User: How can a nanobody grip a surface that mixes charged side chains, greasy patches and exposed backbone, when each polar group it buries needs a partner to replace water? The target is a LuxR family transcriptional regulator.

Target sequence: MKSQMSRINKEHRAELQQAYKELKKRAAVYQIRNTMNGKLFIDSTLNLKTLNGEKFMLNMGTHNNRSLQQEWKEFGEDAFVFEVLEELKKPENEYVDIKDELKKLKDKWLGQVQPYGEKGYN

Starting nanobody: QVQLVESGGGLVQAGGSLRLSCGASGTTFSIDAMGWYRQASGKQRELVASINSKGKTAYADSVKGRFTISRDNAKNTVYLQMNSLKPEDTAVYYCKAVLNPSPLTDAYWGQGTQVTVSS

In silico complex, binder last:
């Protein structure tokens, strides 16, 4: 009785943890667009909630992209829009390499948009 | 066939004023930003002023307090009021429009209008 109830409780917790993990994991390719000049920065994330942290880093002056950081300071945060370009589809099975698929998706968008030089910050 | 038509350039004495206009036509896409750039002889093109669809403005340091950019979204037209003009403001002024046919952006330029400020 006690052993079977413990096993059922463990399976229920695992199901909740998995559902919670999937609910929170929205892998995507996104862009940051400067609405004053049209320049674009394209990146990817395993979790769209990290964009809040990225915005905070830009406001603090600690972002790794020097040209984006410079223009963020010059134009101010309200000049910029974060936009999801494409969310990665949920994997068909647990063997899908999500990081590799996200890299391929980012490379597709970089090739199409070419956010270099005068067109962007990449 | 997006077209930008500038007007309002010309010859003016130092201390005078000019008002530039630029209308955008030939598109159904929203316009993110419109703005003015200038290129003096022998120099690179530089931003003068920009305004986005929400009315946020940006100015080059050299024109702050003297130039005012404004926008009529219904007419897809941008204006540059240039006061207290100096000979250093002499340049060809180009209108730029940034269209957002999401997710991409496209930029279009006018042919330019000459502003000459005599001392």
């Amino acid at each position: 009785m006690k052993s079977q109830m413990s096993r059922i409780n463990k399976e229920h917790r695992a199901e909740l943890q998995q559902a919670y993990k999937e609910l929170k994991k929205r892998a995507a390719v996104y862009q940051i667009r400067n609405t004053m000049n049209g320049k674009l920065f394209i990146d990817s994330t395993l979790n769209l909630k990290t964009l809040n942290g990225e915005k905070f880093m830009l406001n603090m002056g600690t972002h790794n992209n020097r040209s984006l950081q410079q223009e963020w300071k010059e134009f101010g945060e309200d000049a910029f829009v974060f936009e999801v370009l494409e969310e990665l589809k949920k994997p068909e099975n647990e063997y899908v390499d999500i990081k590799d698929e996200l890299k391929k998706l980012k490379d597709k968008w970089l090739g199409q948009v070419q956010p270099y030089g005068e067109k962007g910050y990449n | 066939q997006v077209q930008l038509v500038e007007s309002g350039g010309g010859l003016v004495q130092a201390g005078g004023s000019l008002r530039l206009s630029c209308g955008a036509s030939g598109t159904t896409f929203s316009i993110d930003a419109m703005g003015w750039y200038r290129q003096a002889s022998g120099k690179q093109r530089e931003l003068v002023a920009s305004i986005n669809s929400k009315g946020k403005t940006a100015y080059a340091d050299s024109v702050k307090g003297r130039f005012t950019i404004s926008r009529d979204n219904a007419k897809n037209t941008v204006y540059l009021q240039m006061n207290s003009l100096k000979p250093e403001d002499t340049a060809v002024y180009y209108c730029k429009a940034v269209l957002n046919p999401s997710p991409l952006t496209d930029a279009y330029w006018g042919q330019g209008t000459q502003v000459t400020v005599s001392s």

Expert: It has to match shape and chemistry patch by patch. All structures and outcomes here are computed, not measured. Numbering runs sequentially along each chain, and every change is in the binder.

User: Take serine 50 to isoleucine with asparagine 100 to glutamate. In CDR2, Ser50 hydrogen-bonds to the target's Met36 backbone; in CDR3, Asn100 grazes target Arg33 and Glu83. Is this mutant a better binder?

Expert: No, it is predicted to be far poorer, with no reliable pose. Isoleucine cannot make serine's hydrogen bond, which may contribute.

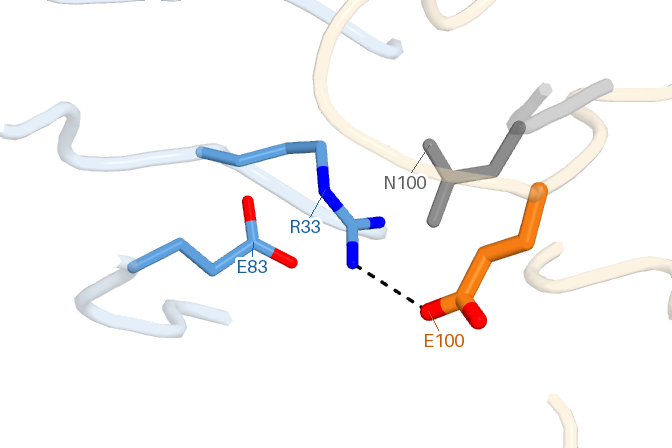
Asparagine 100 to glutamate near Arg33 and Glu83, with old side chains gray, new ones orange and target residues blue. In every panel, a dashed line is a polar contact in that particular model; some don't hold up in repeat predictions, and the text doesn't count them.

User: What is your verdict on aspartate 32 to glutamine with asparagine 52 to histidine? Asp32, in CDR1, forms a salt bridge with target Arg33; Asn52 hydrogen-bonds to target Thr35 and touches it and Met36.

Expert: A predicted hindrance. Gln32 hydrogen-bonds to Arg33 and meets Thr35, while His52 keeps only Met36. Two CDR3 contacts also disappear, so the cost may be spread out.

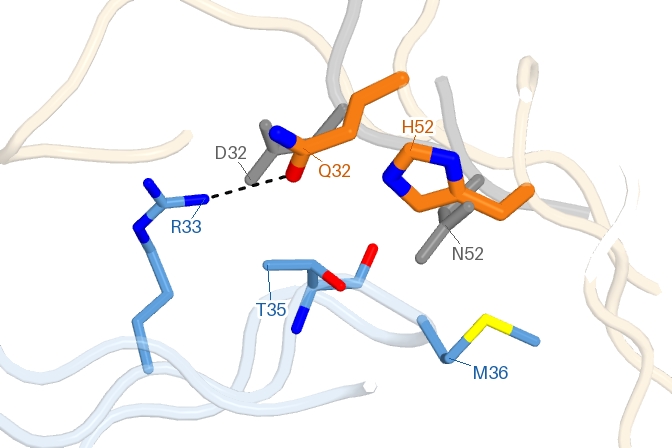
Aspartate 32 to glutamine and asparagine 52 to histidine beside target Arg33, Thr35 and Met36.

User: In CDR3, Thr105 lies against target Arg33 and hydrogen-bonds to the Gly38 backbone, while Ala107 has no steady partner. With threonine 105 to valine and alanine 107 to isoleucine, would binding stay the same?

Expert: No, predicted binding increases, and this becomes the parent sequence. Val105 nestles against target Gly38 and Leu40, and Ile107 brushes Asn37. That patch may suit a methyl better than a hydroxyl.

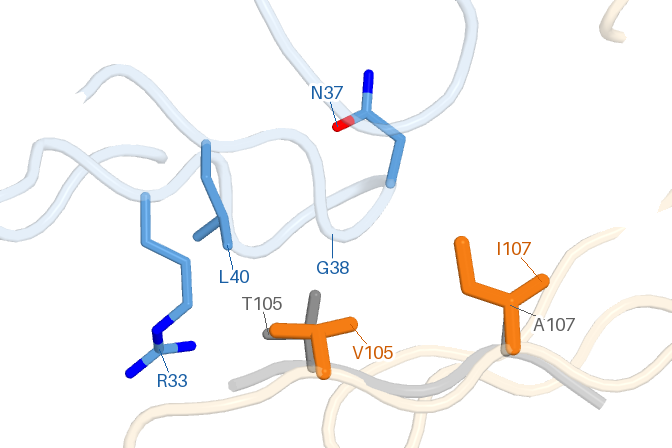
Threonine 105 to valine and alanine 107 to isoleucine near target Asn37, Gly38 and Leu40.

User: Does lysine 96 to leucine with proline 103 to lysine alter the hold? Lys96 hydrogen-bonds to the target's Asn37 backbone. Pro103 rests on target Leu85 and Trp109, its backbone bonded to Gln31.

Expert: Yes, the modelled hold is much weaker. Leu96 loses its hydrogen bond, and Lys103 bonds to the target's Val84 backbone but leaves Gln31 and Trp109. A charge may sit poorly on this greasy patch.

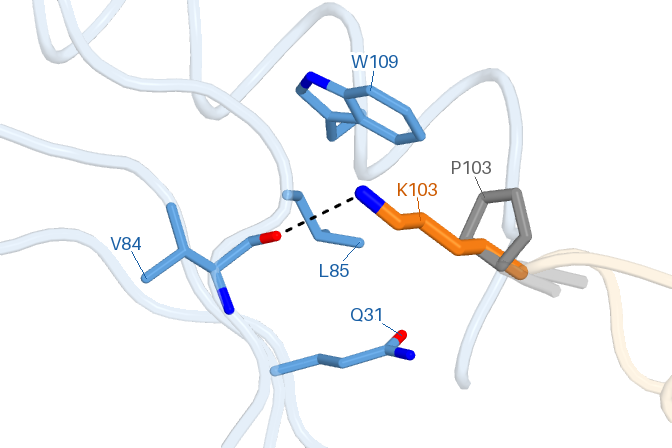
Proline 103 to lysine among target Gln31, Val84, Leu85 and Trp109.

User: Does aspartate 32 to tyrosine with isoleucine 107 to threonine enhance binding? The old residues pair with target Arg33 and brush Asn37, respectively.

Expert: No, predicted binding falls sharply, and no dependable pose emerges. Losing the charge pair is one possible cause.

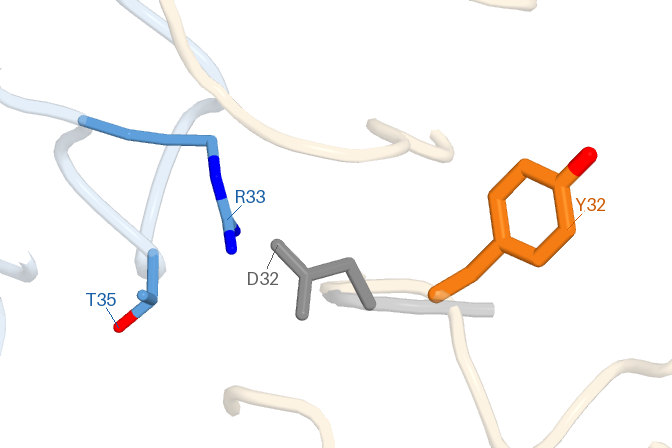
Aspartate 32 to tyrosine, overlaid on the parent's pose near target Arg33 and Thr35.

User: Is isoleucine 51 to tyrosine with proline 103 to leucine an improvement? Ile51 skims target Met36; Pro103 meets Gln31, Leu85 and Trp109.

Expert: No, they are predicted to be on par, so the parent stays. Tyr51 still only skims Met36. Leu103 keeps Gln31 and Leu85 and trades Trp109 for Glu83, suggesting that another nonpolar residue can serve here.

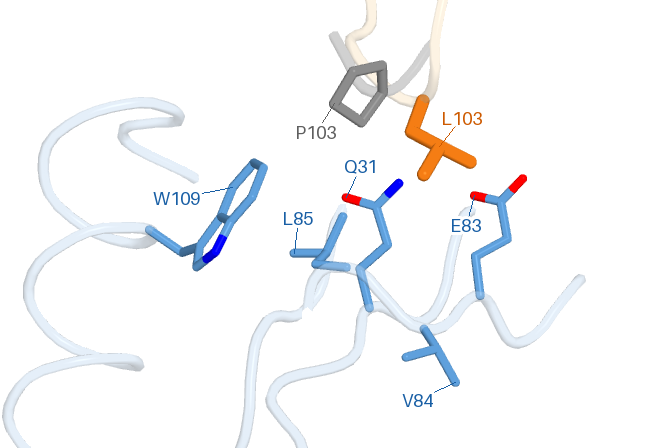
Proline 103 to leucine among target Gln31, Glu83, Leu85 and Trp109.

User: How would you judge serine 50 to glutamate with isoleucine 51 to serine? Ser50 bonds to the target's Met36 backbone, and Ile51 hardly reaches that residue.

Expert: A large predicted hindrance, without a credible pose. A carboxylate cannot donate a hydrogen bond to a backbone carbonyl, and removing Ile51 might also unsettle CDR2.

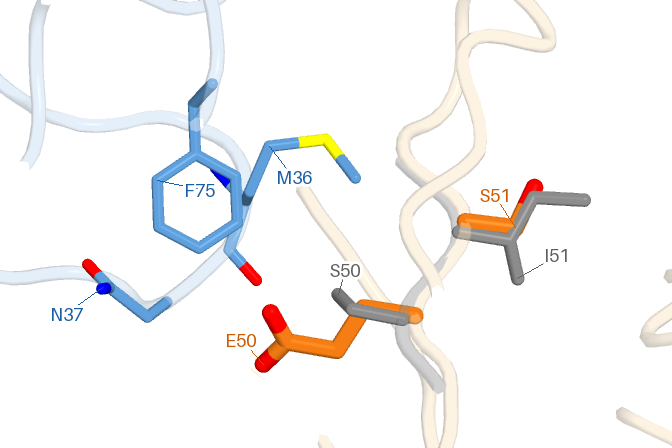
Serine 50 to glutamate and isoleucine 51 to serine near target Met36, Asn37 and Phe75.

User: Would binding be unchanged by aspartate 32 to serine with serine 50 to aspartate? The old residues engage target Arg33 and the Met36 backbone.

Expert: No, it is expected to drop steeply, again with no trustworthy pose. Two polar links are disturbed together, so the blame cannot be divided.

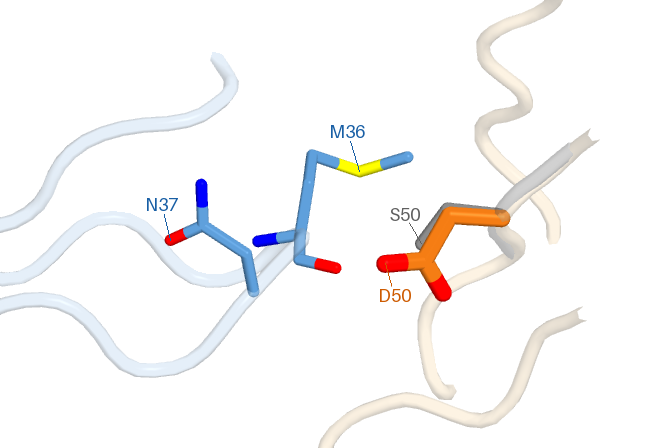
Serine 50 to aspartate, overlaid on the parent's pose near target Met36 and Asn37.

User: Does serine 102 to phenylalanine with leucine 104 to tyrosine affect the grip? Ser102 has no lasting contact, and Leu104 leans on target Val113.

Expert: Yes, the predicted grip tightens, and both changes enter the parent sequence. Phe102 covers target Glu83 and Leu85, Tyr104 retains Val113, and binder Asn100 gains a hydrogen bond to Arg33. Extra buried surface plausibly helps.

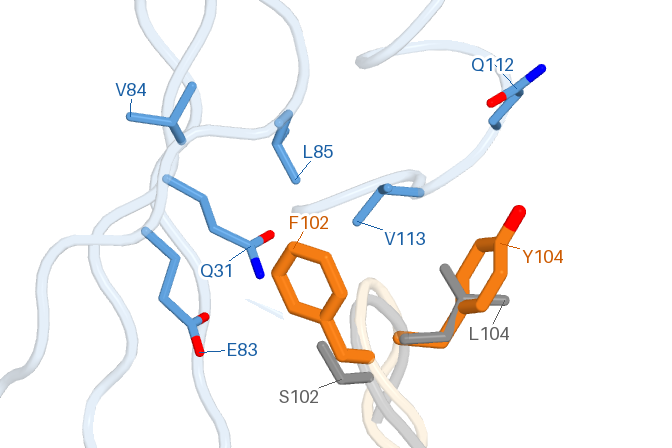
Serine 102 to phenylalanine and leucine 104 to tyrosine near target Glu83, Leu85 and Val113.

User: Does serine 50 to histidine with asparagine 52 to leucine strengthen binding? The old residues hydrogen-bond to the target's Met36 backbone and Thr35, respectively.

Expert: No, computed binding is greatly reduced. Both newcomers touch Met36, but both hydrogen bonds vanish, and binder Ala33 and Lys56 lose Met36. This target loop seems to prefer small polar partners.

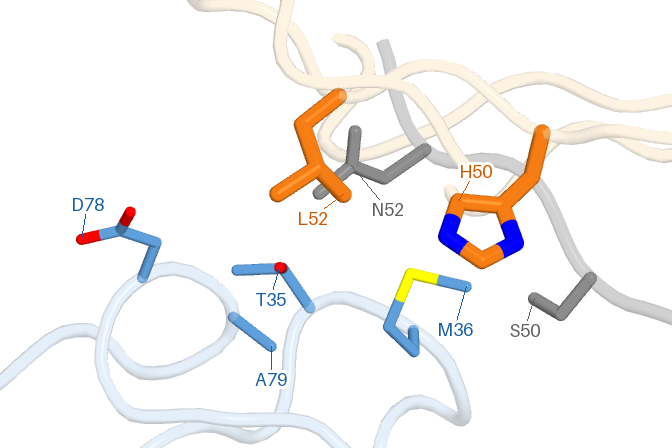
Serine 50 to histidine and asparagine 52 to leucine around target Thr35 and Met36.

User: Lys56 touches target Met36 and Ala79, bonds to the Phe75 backbone and pairs with Asp78. Pro103 meets target Gln31 and Trp109. Is lysine 56 to asparagine with proline 103 to serine better?

Expert: No, it is predicted to be far worse, with no convincing pose. Asparagine lacks lysine's reach and charge, and serine may loosen CDR3.

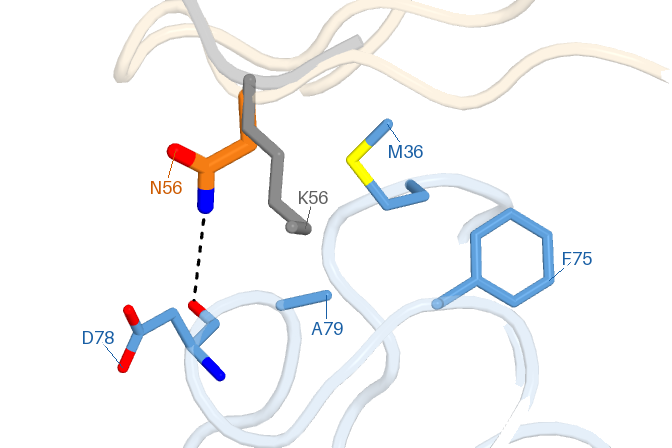
Lysine 56 to asparagine near target Met36, Phe75, Asp78 and Ala79.

User: Help, hindrance or neither: aspartate 32 to phenylalanine with leucine 99 to isoleucine? Asp32 pairs with target Arg33; Leu99 has no steady contact.

Expert: A hindrance, in the model. Phe32 only grazes target Arg33 and Thr35, and Ile99 finds no partner. The ring apparently offers little in place of the salt bridge.

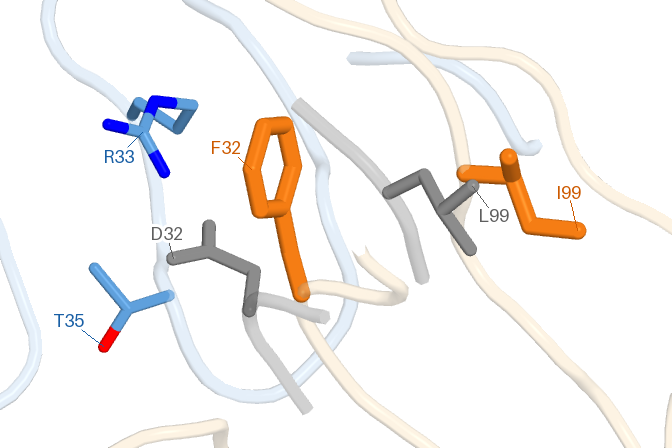
Aspartate 32 to phenylalanine and leucine 99 to isoleucine, with target Arg33 and Thr35.

User: Would phenylalanine 102 to tyrosine with valine 105 to alanine leave binding as it is? Phe102 covers target Glu83 and Leu85; Val105 meets Gly38 and Leu40.

Expert: No, predicted binding decreases greatly. Tyr102 adds a bond to the target's Val84 backbone, but Ala105 loses Leu40, and binder Asn100 loses its bond to Arg33. Alanine may be too small.

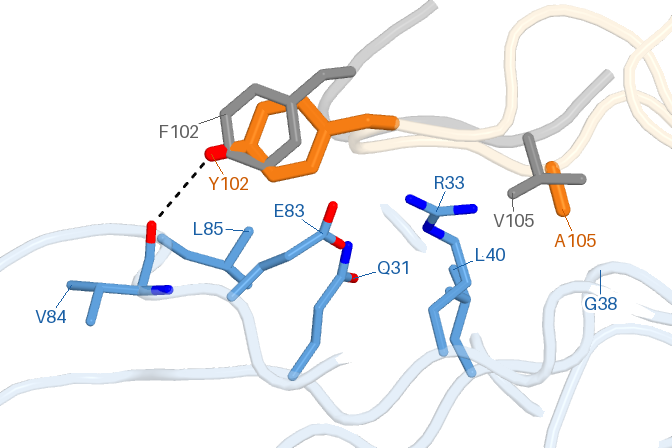
Phenylalanine 102 to tyrosine and valine 105 to alanine near target Gly38, Leu40, Val84 and Leu85.

User: Does valine 98 to phenylalanine with tyrosine 104 to leucine shift the hold? Val98 touches target Asn37, and Tyr104 touches Val113.

Expert: Yes, it is modelled as much looser. Phe98 spreads over target Thr35, Asn37 and Gly38, Leu104 keeps Val113, and binder Asn100 loses its hydrogen bond. The contacts do not clearly explain so large a drop.

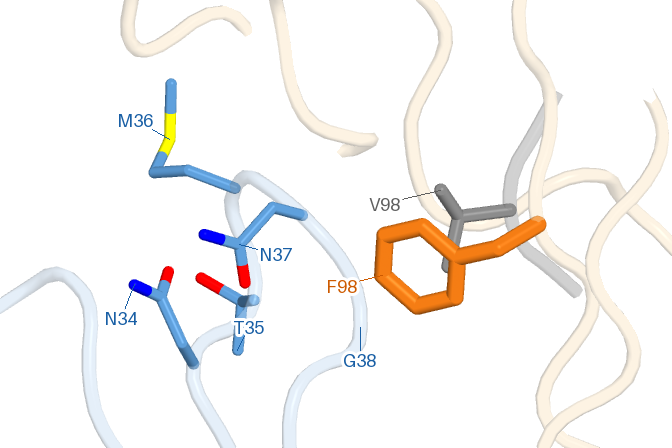
Valine 98 to phenylalanine beside target Thr35, Asn37 and Gly38.

User: Does lysine 56 to alanine with valine 105 to leucine improve binding? Lys56 engages target Met36, Phe75, Asp78 and Ala79; Val105 meets Gly38 and Leu40.

Expert: No, expected binding is far lower. Ala56 keeps only Met36. Leu105 retains both partners, but binder Asn100 leaves target Arg33. Losing lysine's salt bridge and hydrogen bond probably matters, though leucine may also misfit.

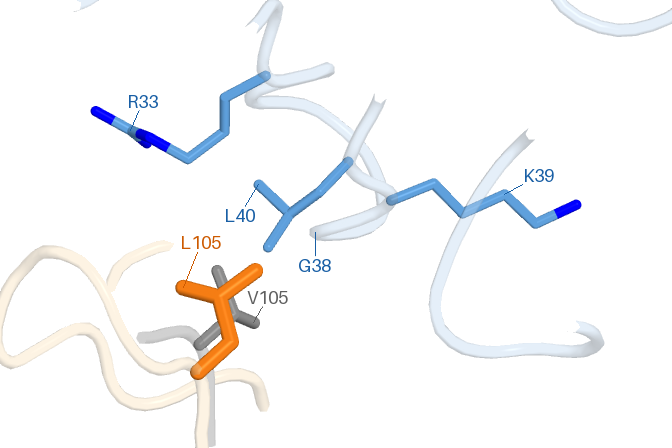
Valine 105 to leucine near target Arg33, Gly38 and Leu40.

User: Is alanine 33 to asparagine with lysine 96 to glutamine a better binder? Ala33 rests on target Met36, and Lys96 bonds to the Asn37 backbone.

Expert: No, a much poorer one by prediction. Asn33 gains bonds to the target's Thr35 and Met36 backbone, but Gln96 scarcely reaches Asn37, and binder Val98 loses it. Both mutants lacking Lys96 fare badly, hinting that its bond matters.

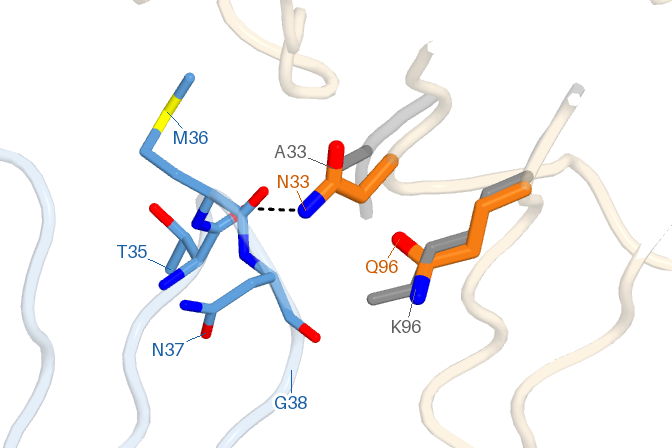
Alanine 33 to asparagine and lysine 96 to glutamine along target Thr35, Met36 and Asn37.

User: What do you make of asparagine 100 to tyrosine with proline 101 to arginine? Asn100 touches and hydrogen-bonds to target Arg33; Pro101 has no steady contact.

Expert: A predicted help, giving a new parent sequence. Tyr100 lies against target Arg33 and Glu83 and hydrogen-bonds to Gln31 and Glu83, while Arg101 stays unpartnered. Binder Ile107 reaches target Glu118 and Lys119, and binder Trp109 bonds to Glu118. These gains seem to outweigh the lost Asp32 salt bridge and Pro103 backbone bond.

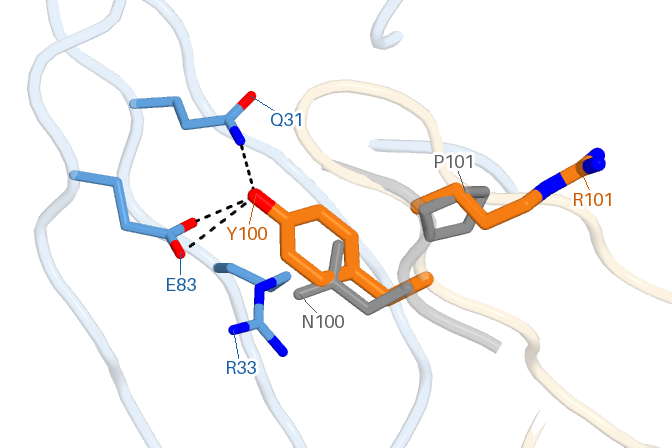
Asparagine 100 to tyrosine and proline 101 to arginine near target Gln31, Arg33 and Glu83.

User: Would binding stay level with aspartate 32 to glutamate and tyrosine 100 to glutamate? Asp32 now just brushes target Thr35; Tyr100 engages Gln31, Arg33 and Glu83.

Expert: Yes, predicted binding is about the same, so the parent stays. Glu32 restores the salt bridge to Arg33, while Glu100 loses tyrosine's hydrogen bonds and sits near the like-charged Glu83. Gain and loss may cancel.

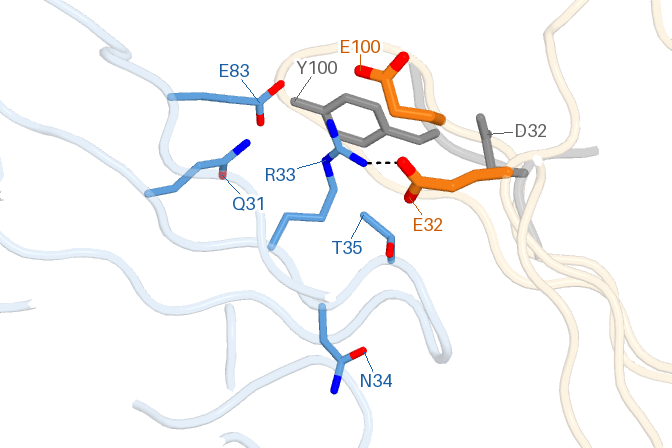
Aspartate 32 to glutamate and tyrosine 100 to glutamate near target Arg33, Thr35 and Glu83.

User: Which design is best overall, and what does this target want?

Expert: The parent carrying Tyr100, Arg101, Phe102, Tyr104, Val105 and Ile107 has a confident modelled interface and is predicted to bind far better than the start.

Its sequence: QVQLVESGGGLVQAGGSLRLSCGASGTTFSIDAMGWYRQASGKQRELVASINSKGKTAYADSVKGRFTISRDNAKNTVYLQMNSLKPEDTAVYYCKAVLYRFPYVDIYWGQGTQVTVSS

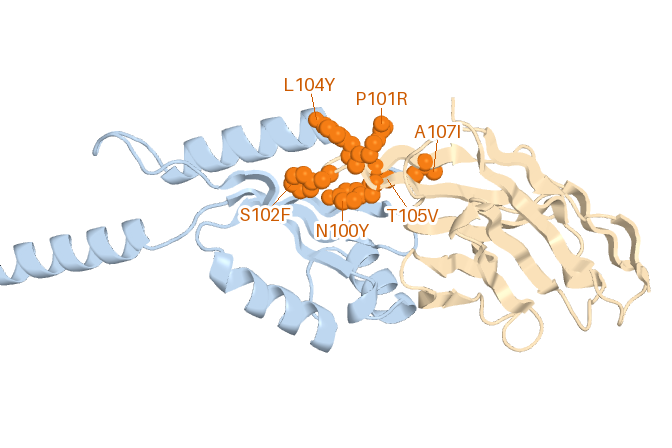
The final complex, target pale blue and binder pale orange, with side chains that differ from the start as orange spheres.

Changes came in pairs, so individual roles are inferred. The predictions favor small Ala33, Ser50 and Asn52 around the target's Thr35 and Met36, with long, positive Lys56 and Lys96 reaching target Asp78 and the Asn37 backbone. In CDR3 they favor aromatics at 100, 102 and 104 over target Glu83, Leu85 and Val113, nonpolar proline or leucine at 103, compact valines at 98 and 105 by target Gly38, and isoleucine at 107. They disfavor bulk or negative charge at binder position 50, shortening either lysine, and polar residues at 103. An acid at binder position 32 also looks preferable, although the best design manages without its salt bridge.